The starting design was a 115-residue nanobody, modelled against a Tat pathway signal protein from Roseobacteraceae. None of these binders was made or assayed, and all structures and outcomes are predictions.

Starting nanobody: QLQLVESGGGLVQAGGSMRLSCAASRNVSNYIMGWHRQAPGKQRELVAKIFGGFSSYADSVKGRFTISRDNTKNTVYLQMNSLKVEDTAVYYCAAAERRYGRPYWGQGTQVTVSS

Target: MKRLLTTACLSVLLSTSWAAAQDITISLELNRASASSEGGCQVVFFGQNGLDQDFEEVTWRLAVFGADGVFRNLLALPLGSLSAGKRRVVQYNLPSACSELSEIIVNDVASCKLAGAPDATSDVCLSQLTVTTRTEIGFGL

The predicted pose of the binder on its target:
């Protein structure tokens, strides 16, 4: 009398398949948040253009919230030119300690210009955007 | 929380067509939606995915399968044309939030392609 549970096999396949299938998104990851020497918080963002389109310029504005839920400041996140498949890291030192921060959100798109069409702002930098965090600080839309 | 229910599977002859549906229990316009399949003795593989105005396909189904969605019905479709015996599998609908995390899965629907 042996029962085989099928649920365990599904978990492994889900993780690998979904991570490998980012060719229809632009992704941002709050990759690290660690104390800075000046009492603030060093944050690292990892961005990737998973689309088959090249961008001449991509910049978001991020909104930073404190642990009390109160807005602290806006932060520009410039990835610059971002060809298909390009990955980029941006680092900031925030004045608040990491324990004083609760969440960062993507507030809006400051620039999203496709290569070859610099006069038009594309909406794909928000419409195709996914976010995640590896830190205790939330990162959302 | 989010529930996905597949329908439309069954038996079809090689060269035939079939349309799968995935009904979501709530609005999924902000989700990455996908179809996966698992043939007997094989690992589950991605078949197609759609998010916003973009979609992509496994090489084995390009030109034969089309993923689409109707946000007013919270439903995602997989149109399967020119079916081959190799397409025989259980087909699963999947949804992932724009905030990356574990996907939600449906229970699957069997597709059997006879020669």
């Amino acid at each position: 009398m042996k029962r085989l549970l099928t649920t365990a096999c599904l978990s492994v396949l889900l993780s690998t398949s979904w991570a490998a299938a980012q060719d229809i998104t632009i992704s941002l990851e709050l990759n690290r948040a660690s104390a800075s020497s000046e009492g603030g918080c060093q944050v690292v963002f990892f961005g990737q253009n998973g689309l088959d389109q090249d961008f001449e310029e991509v910049t978001w504005r991020l909104a930073v919230f404190g642990a009390d839920g109160v807005f602290r400041n806006l932060l520009a996140l410039p990835l610059g030119s971002l060809s298909a498949g390009k990955r980029r890291v941006v680092q900031y030192n925030l004045p608040s300690a990491c324990s004083e921060l609760s969440e960062i959100i993507v507030n809006d798109v400051a620039s999203c210009k496709l290569a070859g069409a610099p006069d038009a702002t594309s909406d794909v930098c928000l419409s195709q955007l996914t976010v995640t965090t590896r830190t205790e600080i939330g990162f959302g839309l | 929380q989010l529930q996905l229910v597949e329908s439309g599977g069954g038996l079809v002859q090689a060269g035939g067509s079939m349309r799968l549906s995935c009904a979501a229990s709530r609005n999924v316009s902000n989700y990455i939606m996908g179809w996966h399949r698992q043939a007997p003795g094989k690992q589950r593989e991605l078949v197609a995915k759609i998010f916003g105005g973009f979609s992509s396909y496994a090489d084995s189904v390009k030109g034969r399968f089309t993923i689409s969605r109707d946000n007013t019905k919270n439903t995602v479709y997989l149109q399967m044309n020119s079916l081959k015996v190799e397409d025989t599998a259980v087909y699963y609908c999947a949804a992932a939030e724009r905030r990356y995390g574990r996907p939600y899965w449906g229970q699957g629907t069997q597709v059997t392609v006879s020669s």

Numbering runs sequentially along each chain, following no antibody scheme. In the binder's CDR2, K49 and S56 made polar contacts with target D23, while F51 and F54 lay against target I24 and Q128. In CDR3, R98 and Y100 hydrogen-bonded to the backbone of target V131, and R99 paired with target E103. Binder H36, Y100 and P103 rested against target W18. Each variant was made by editing the incumbent, the best design up to that point.

## Variant 1: K49→S

Swapping in K49→S left the binder far weaker in prediction. This CDR2 lysine had formed a salt bridge with target D23 and leaned on A21 and I24. With serine, no reliable binding arrangement emerged, probably because so short a side chain supplies neither the charge nor the reach. K49 stayed.

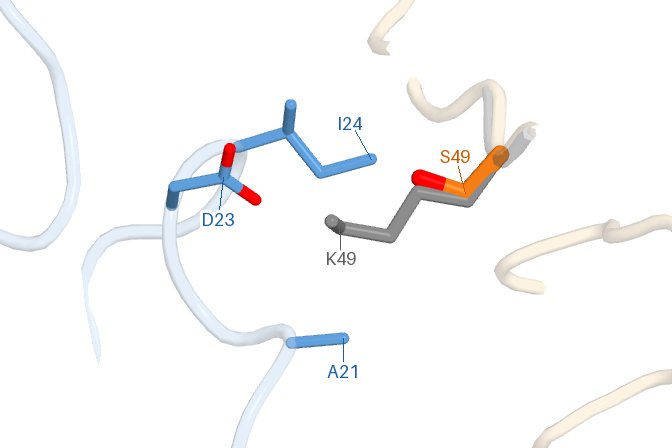
K49→S laid onto the earlier pose near target A21, D23 and I24, with the old side chain gray, the new one orange and target residues blue. Here and below, any dashes link polar atoms that lie close in one sampled model; the text counts only contacts that most of the models share.

## Variant 2: R99→S

The R99→S mutant was expected to bind more tightly than the incumbent, and replaced it. This CDR3 position gave up its salt bridge with target E103, and serine only grazed V131, G140 and L141. The contacts do not explain the gain, though a salt bridge need not repay the cost of desolvating and immobilizing an arginine.

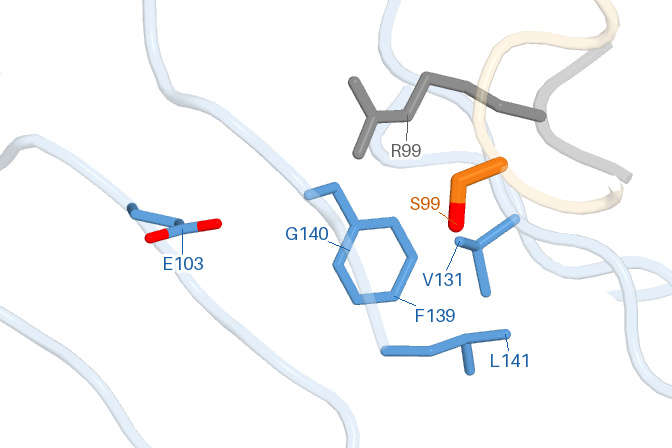
R99→S beside target E103, V131, G140 and L141.

## Variant 3: S56→Y

For S56→Y, predicted affinity was lower than the incumbent's. The CDR2 serine had hydrogen-bonded to target D23, whereas tyrosine simply rested against it. A small hydroxyl plausibly suits a carboxylate better than a bulky ring does, and S56 was kept.

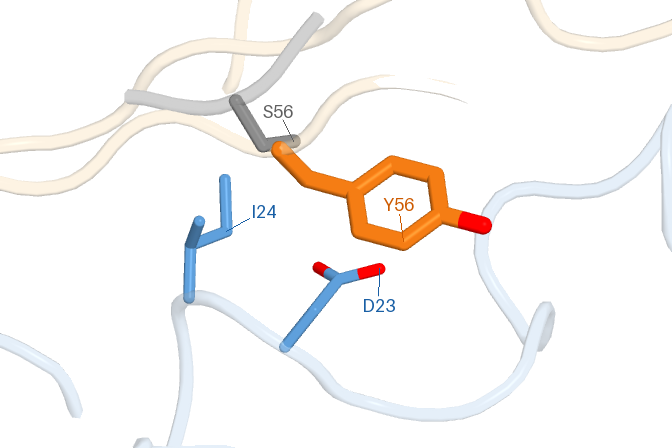
S56→Y beside target D23 and I24.

## Variant 4: R98→L

With R98→L in place, the modelled binder fell far short of the incumbent. From CDR3, arginine had hydrogen-bonded to the backbone of target L126 and L129, lain against T130 and L141, and paired backbones with V131. The leucine variant could not be placed with confidence, perhaps because a hydrocarbon side chain cannot donate hydrogen bonds to backbone carbonyls.

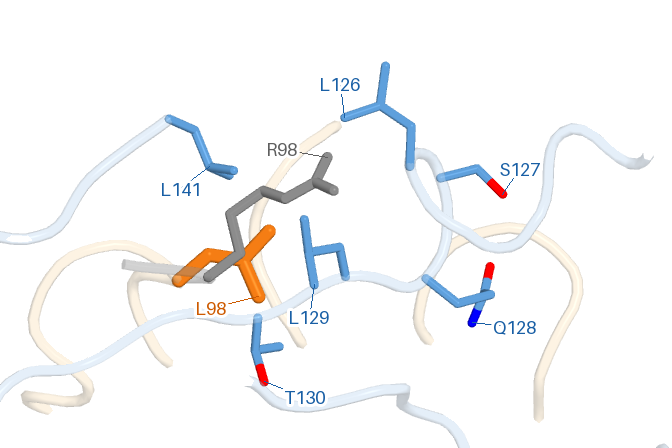
R98→L laid onto the earlier pose near target L126, L129, T130 and L141.

## Variant 5: Y100→D

Introducing Y100→D gave a much weaker predicted binder. The CDR3 tyrosine had paired backbones with target V131 and pressed against T133, but the variant found no convincing pose. Aspartate can make the same backbone bond in principle, so the lost ring or the added charge was the likelier cause. Y100 stayed.

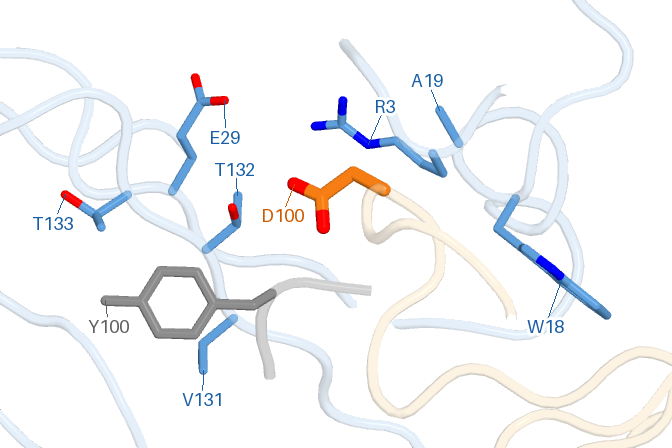
Y100→D laid onto the earlier pose near target W18, V131 and T133.

## Variant 6: F51→L/A96→Q

The F51→L/A96→Q mutant was predicted to bind far more tightly and became the incumbent. In CDR2, leucine kept phenylalanine's packing with target I24 and Q128 and its backbone hydrogen bond to Q128, while letting go of T25 and T130. Binder position 96, in CDR3, made no lasting target contact before or after. This variant alone could not apportion the gain between the edits.

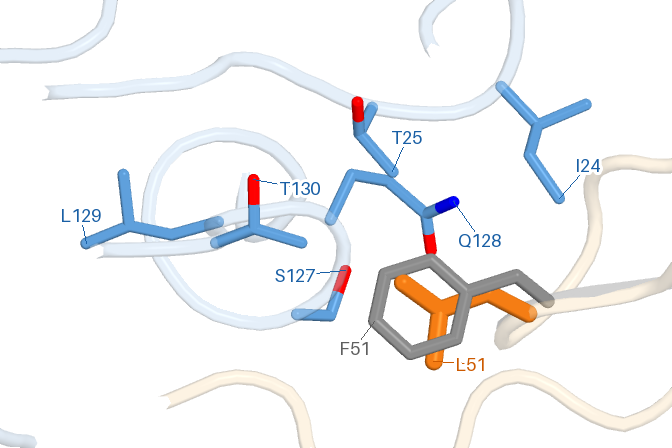
F51→L beside target I24, T25, Q128 and T130.

## Variant 7: R98→S

Computed affinity for R98→S was far below the incumbent's, and no dependable pose remained. Serine can donate a hydrogen bond, but it is probably too short to reach the backbone of target L126 and L129, or to cover T130 and L141 as arginine had.

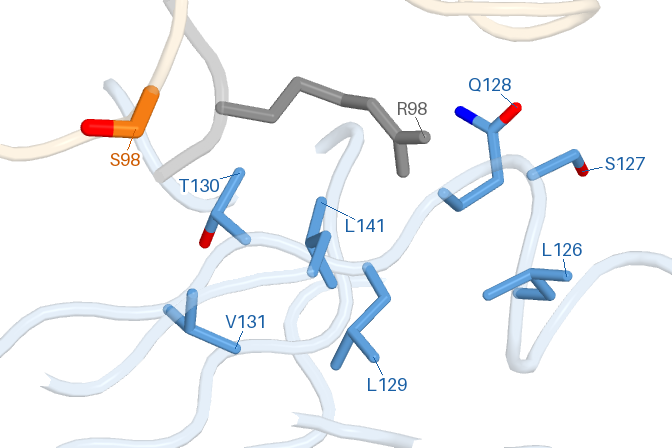
R98→S laid onto the earlier pose near target L126, L129, T130 and L141.

## Variant 8: F54→I/R98→H

Carrying F54→I/R98→H, the binder was predicted to underperform the incumbent by a wide margin. F54, in CDR2, had spanned target I24, L51, Q53, V124 and Q128, while R98 had held the backbone of target L126 and L129. The variant had no settled placement. Either shorter side chain could have been responsible, and neither was kept.

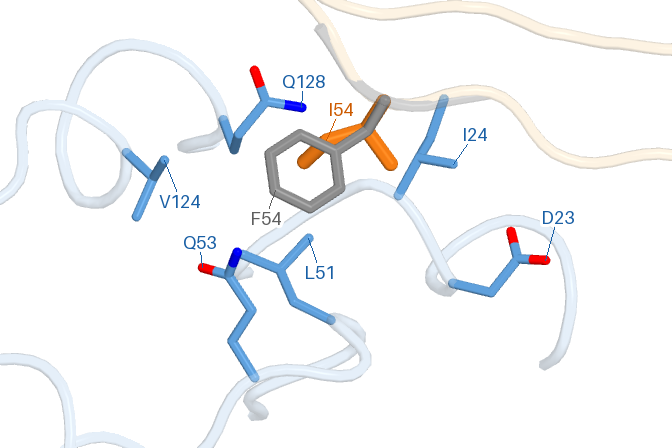
F54→I laid onto the earlier pose near target I24, L51, Q53, V124 and Q128.

## Variant 9: L51→F

Reverting with L51→F made the binder far weaker in prediction. Phenylalanine regained target T25 and kept the contacts with I24 and Q128, so touching more of the target did not help. Because binder Q96 remained, this variant isolated the value of leucine, which stayed. The ring may fit less comfortably, although the contacts do not show why.

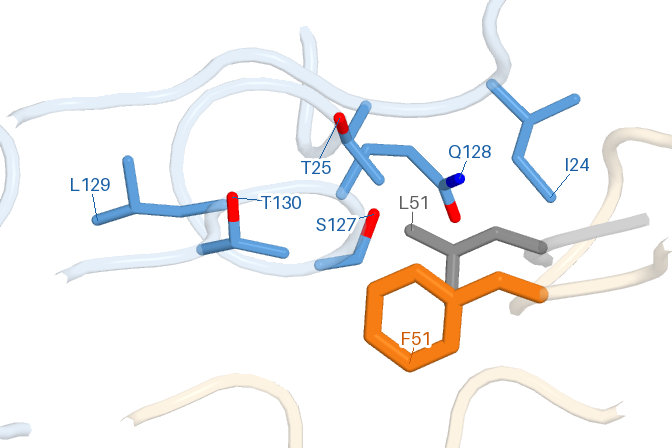
Binder L51→F beside target I24, T25 and Q128.

## Variant 10: L51→Y/F54→V

The L51→Y/F54→V mutant was expected to bind much less tightly than the incumbent. Both original CDR2 residues had lain against target I24 and Q128, and the variant yielded no trustworthy pose. Added bulk at 51 and lost coverage at 54 are both plausible causes, which this pairing could not separate.

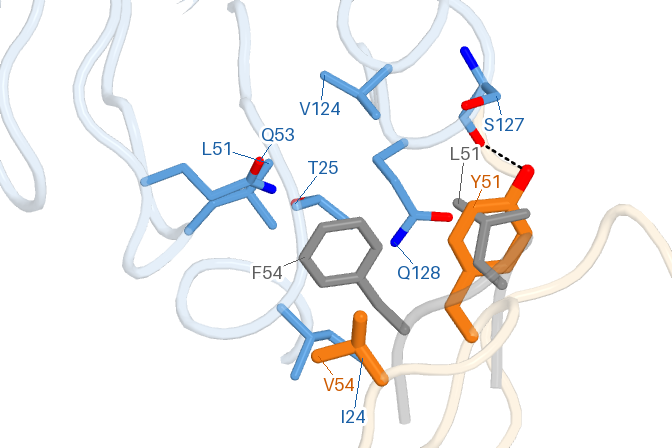
Binder L51→Y/F54→V beside target I24, L51, V124 and Q128.

## Variant 11: F54→L

Variant F54→L had lower predicted affinity than the incumbent. Leucine still met target I24 and Q128 but lost target L51, Q53 and V124. Hydrophobicity alone seemed insufficient for a patch that the broad phenyl ring had covered.

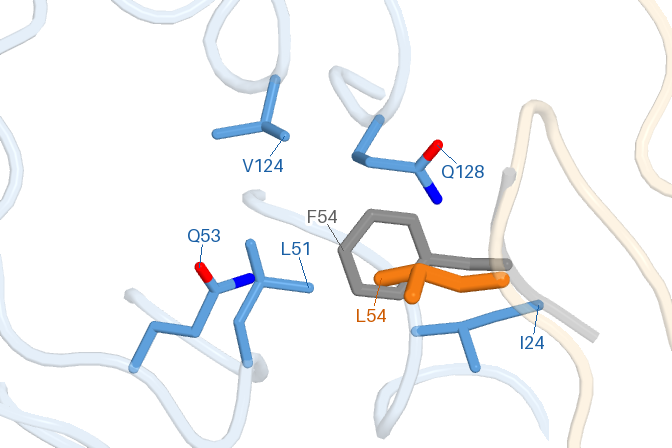
F54→L beside target I24, L51, Q53, V124 and Q128.

## Variant 12: R98→I

With R98→I, the modelled binder trailed the incumbent badly and had no well-defined pose. Like leucine, isoleucine offers a greasy surface but no side-chain donors for the backbone of target L126 and L129, which probably explains their similar fates.

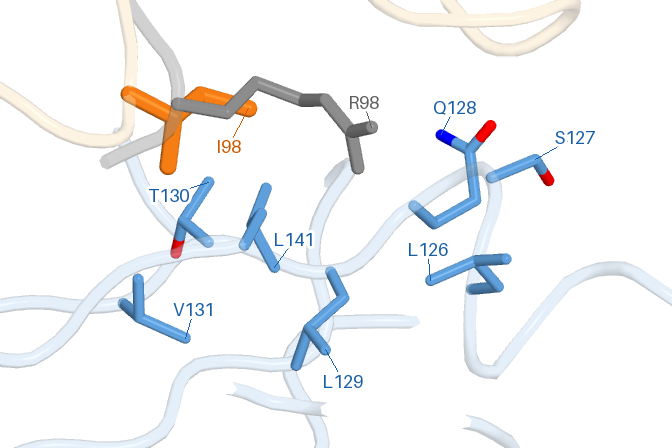
R98→I laid onto the earlier pose near target L126, L129, T130 and L141.

## Variant 13: S55→T

Swapping in S55→T left predicted binding about level with the incumbent's. Either residue at this CDR2 position only brushed target I24, so the extra methyl apparently had little to do. Binder Y100 picked up a backbone hydrogen bond with target V131 without evident benefit, and the edit was not carried forward.

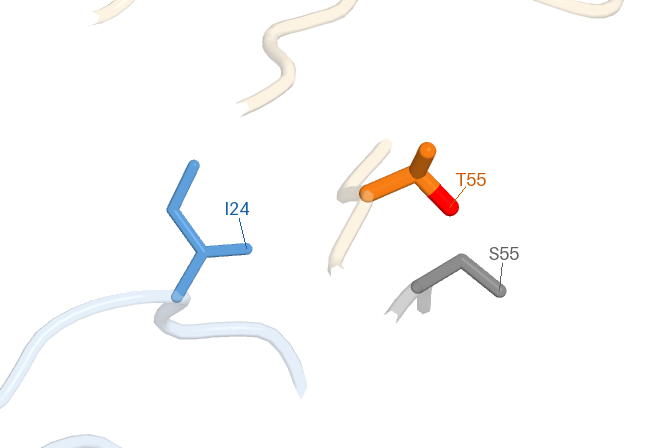
S55→T beside target I24.

## Variant 14: G52→N

The G52→N mutant was predicted to bind more tightly and took over as the incumbent. The CDR2 glycine had scarcely reached target Q128, whereas asparagine hydrogen-bonded to it and to the backbone of S127. The small amide seems to have engaged polar groups that glycine could not. Binder Y100 may also have contributed, gaining packing with target T133 and hydrogen bonds to the backbone of V131 and F139.

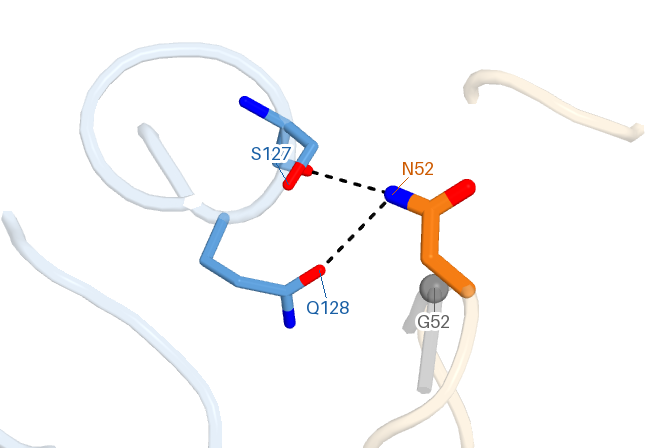
G52→N beside target S127 and Q128.

## Variant 15: R98→N

For R98→N, computed affinity dropped far below the incumbent's. Arginine by now bonded to the backbone of target S127 as well as L126 and L129, and the variant could not be reliably positioned. Asparagine has donors, so arginine's length, charge or geometry probably mattered too.

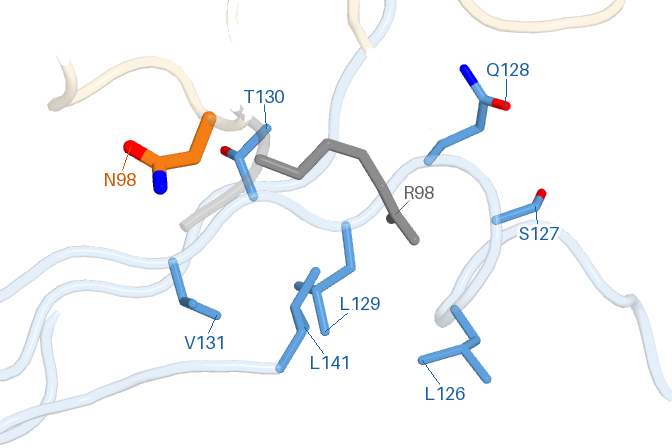
R98→N laid onto the earlier pose near target L126, S127 and L129.

## Variant 16: F54→M

With F54→M in place, the binder was predicted to underperform the incumbent. Methionine kept target I24, L51 and Q128 but missed Q53 and V124, and binder Y100 lost its contacts with target T133 and F139. A flexible chain seemed an incomplete substitute for the flat ring.

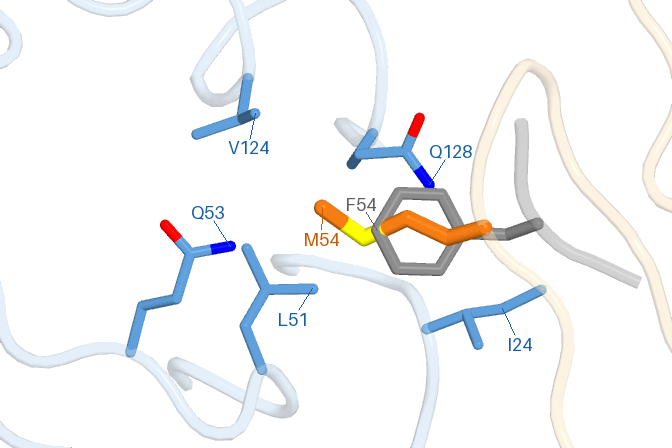
F54→M beside target I24, L51, Q53, V124 and Q128.

## Variant 17: N52→W

Introducing N52→W produced a far weaker predicted binder, with no credible pose. Tryptophan probably could not reproduce asparagine's hydrogen bonds with target S127 and Q128. Since glycine had been tolerated without them, crowding by the large indole is a likely further cause. N52 stayed.

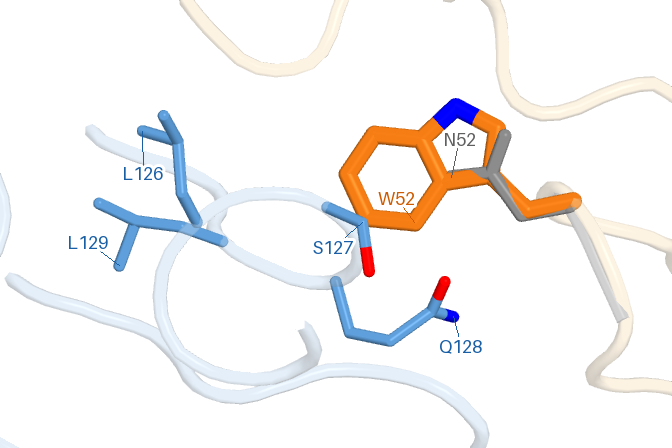
N52→W laid onto the earlier pose near target S127 and Q128.

## What the predictions favor

The best design carried F51→L/G52→N/A96→Q/R99→S. It was predicted to bind far better than the start, through a confidently modelled interface.

Final nanobody: QLQLVESGGGLVQAGGSMRLSCAASRNVSNYIMGWHRQAPGKQRELVAKILNGFSSYADSVKGRFTISRDNTKNTVYLQMNSLKVEDTAVYYCAAQERSYGRPYWGQGTQVTVSS

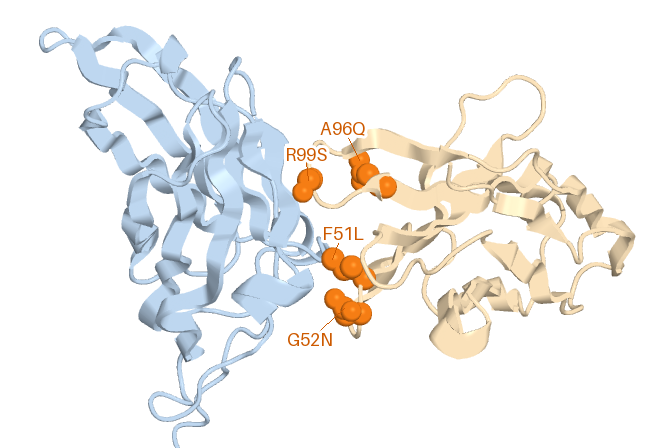
The final complex, with the target pale blue, the binder pale orange and the side chains that differ from the start as orange spheres.

The predictions favor a binder that grips target I24 and the stretch from V124 to V131. In CDR3, that means arginine at 98 to reach the target backbone, tyrosine at 100 against target T133 and F139, and a small serine at 99, which ended up bonded to the backbone of target L141.

In CDR2, they favor lysine at 49 opposite target D23, leucine at 51 and asparagine at 52 beside target Q128, and a broad phenyl ring at 54. Position 56 suited serine, finally bonded to the backbone of target Q22. Position 55 tolerated threonine, and the value of Q96 remained unresolved.

The changes to avoid, on these predictions, are large rings at binder positions 51, 52 and 56, nonaromatic replacements at 54, serine at 49, aspartate at 100 and, most consistently, giving up arginine at 98.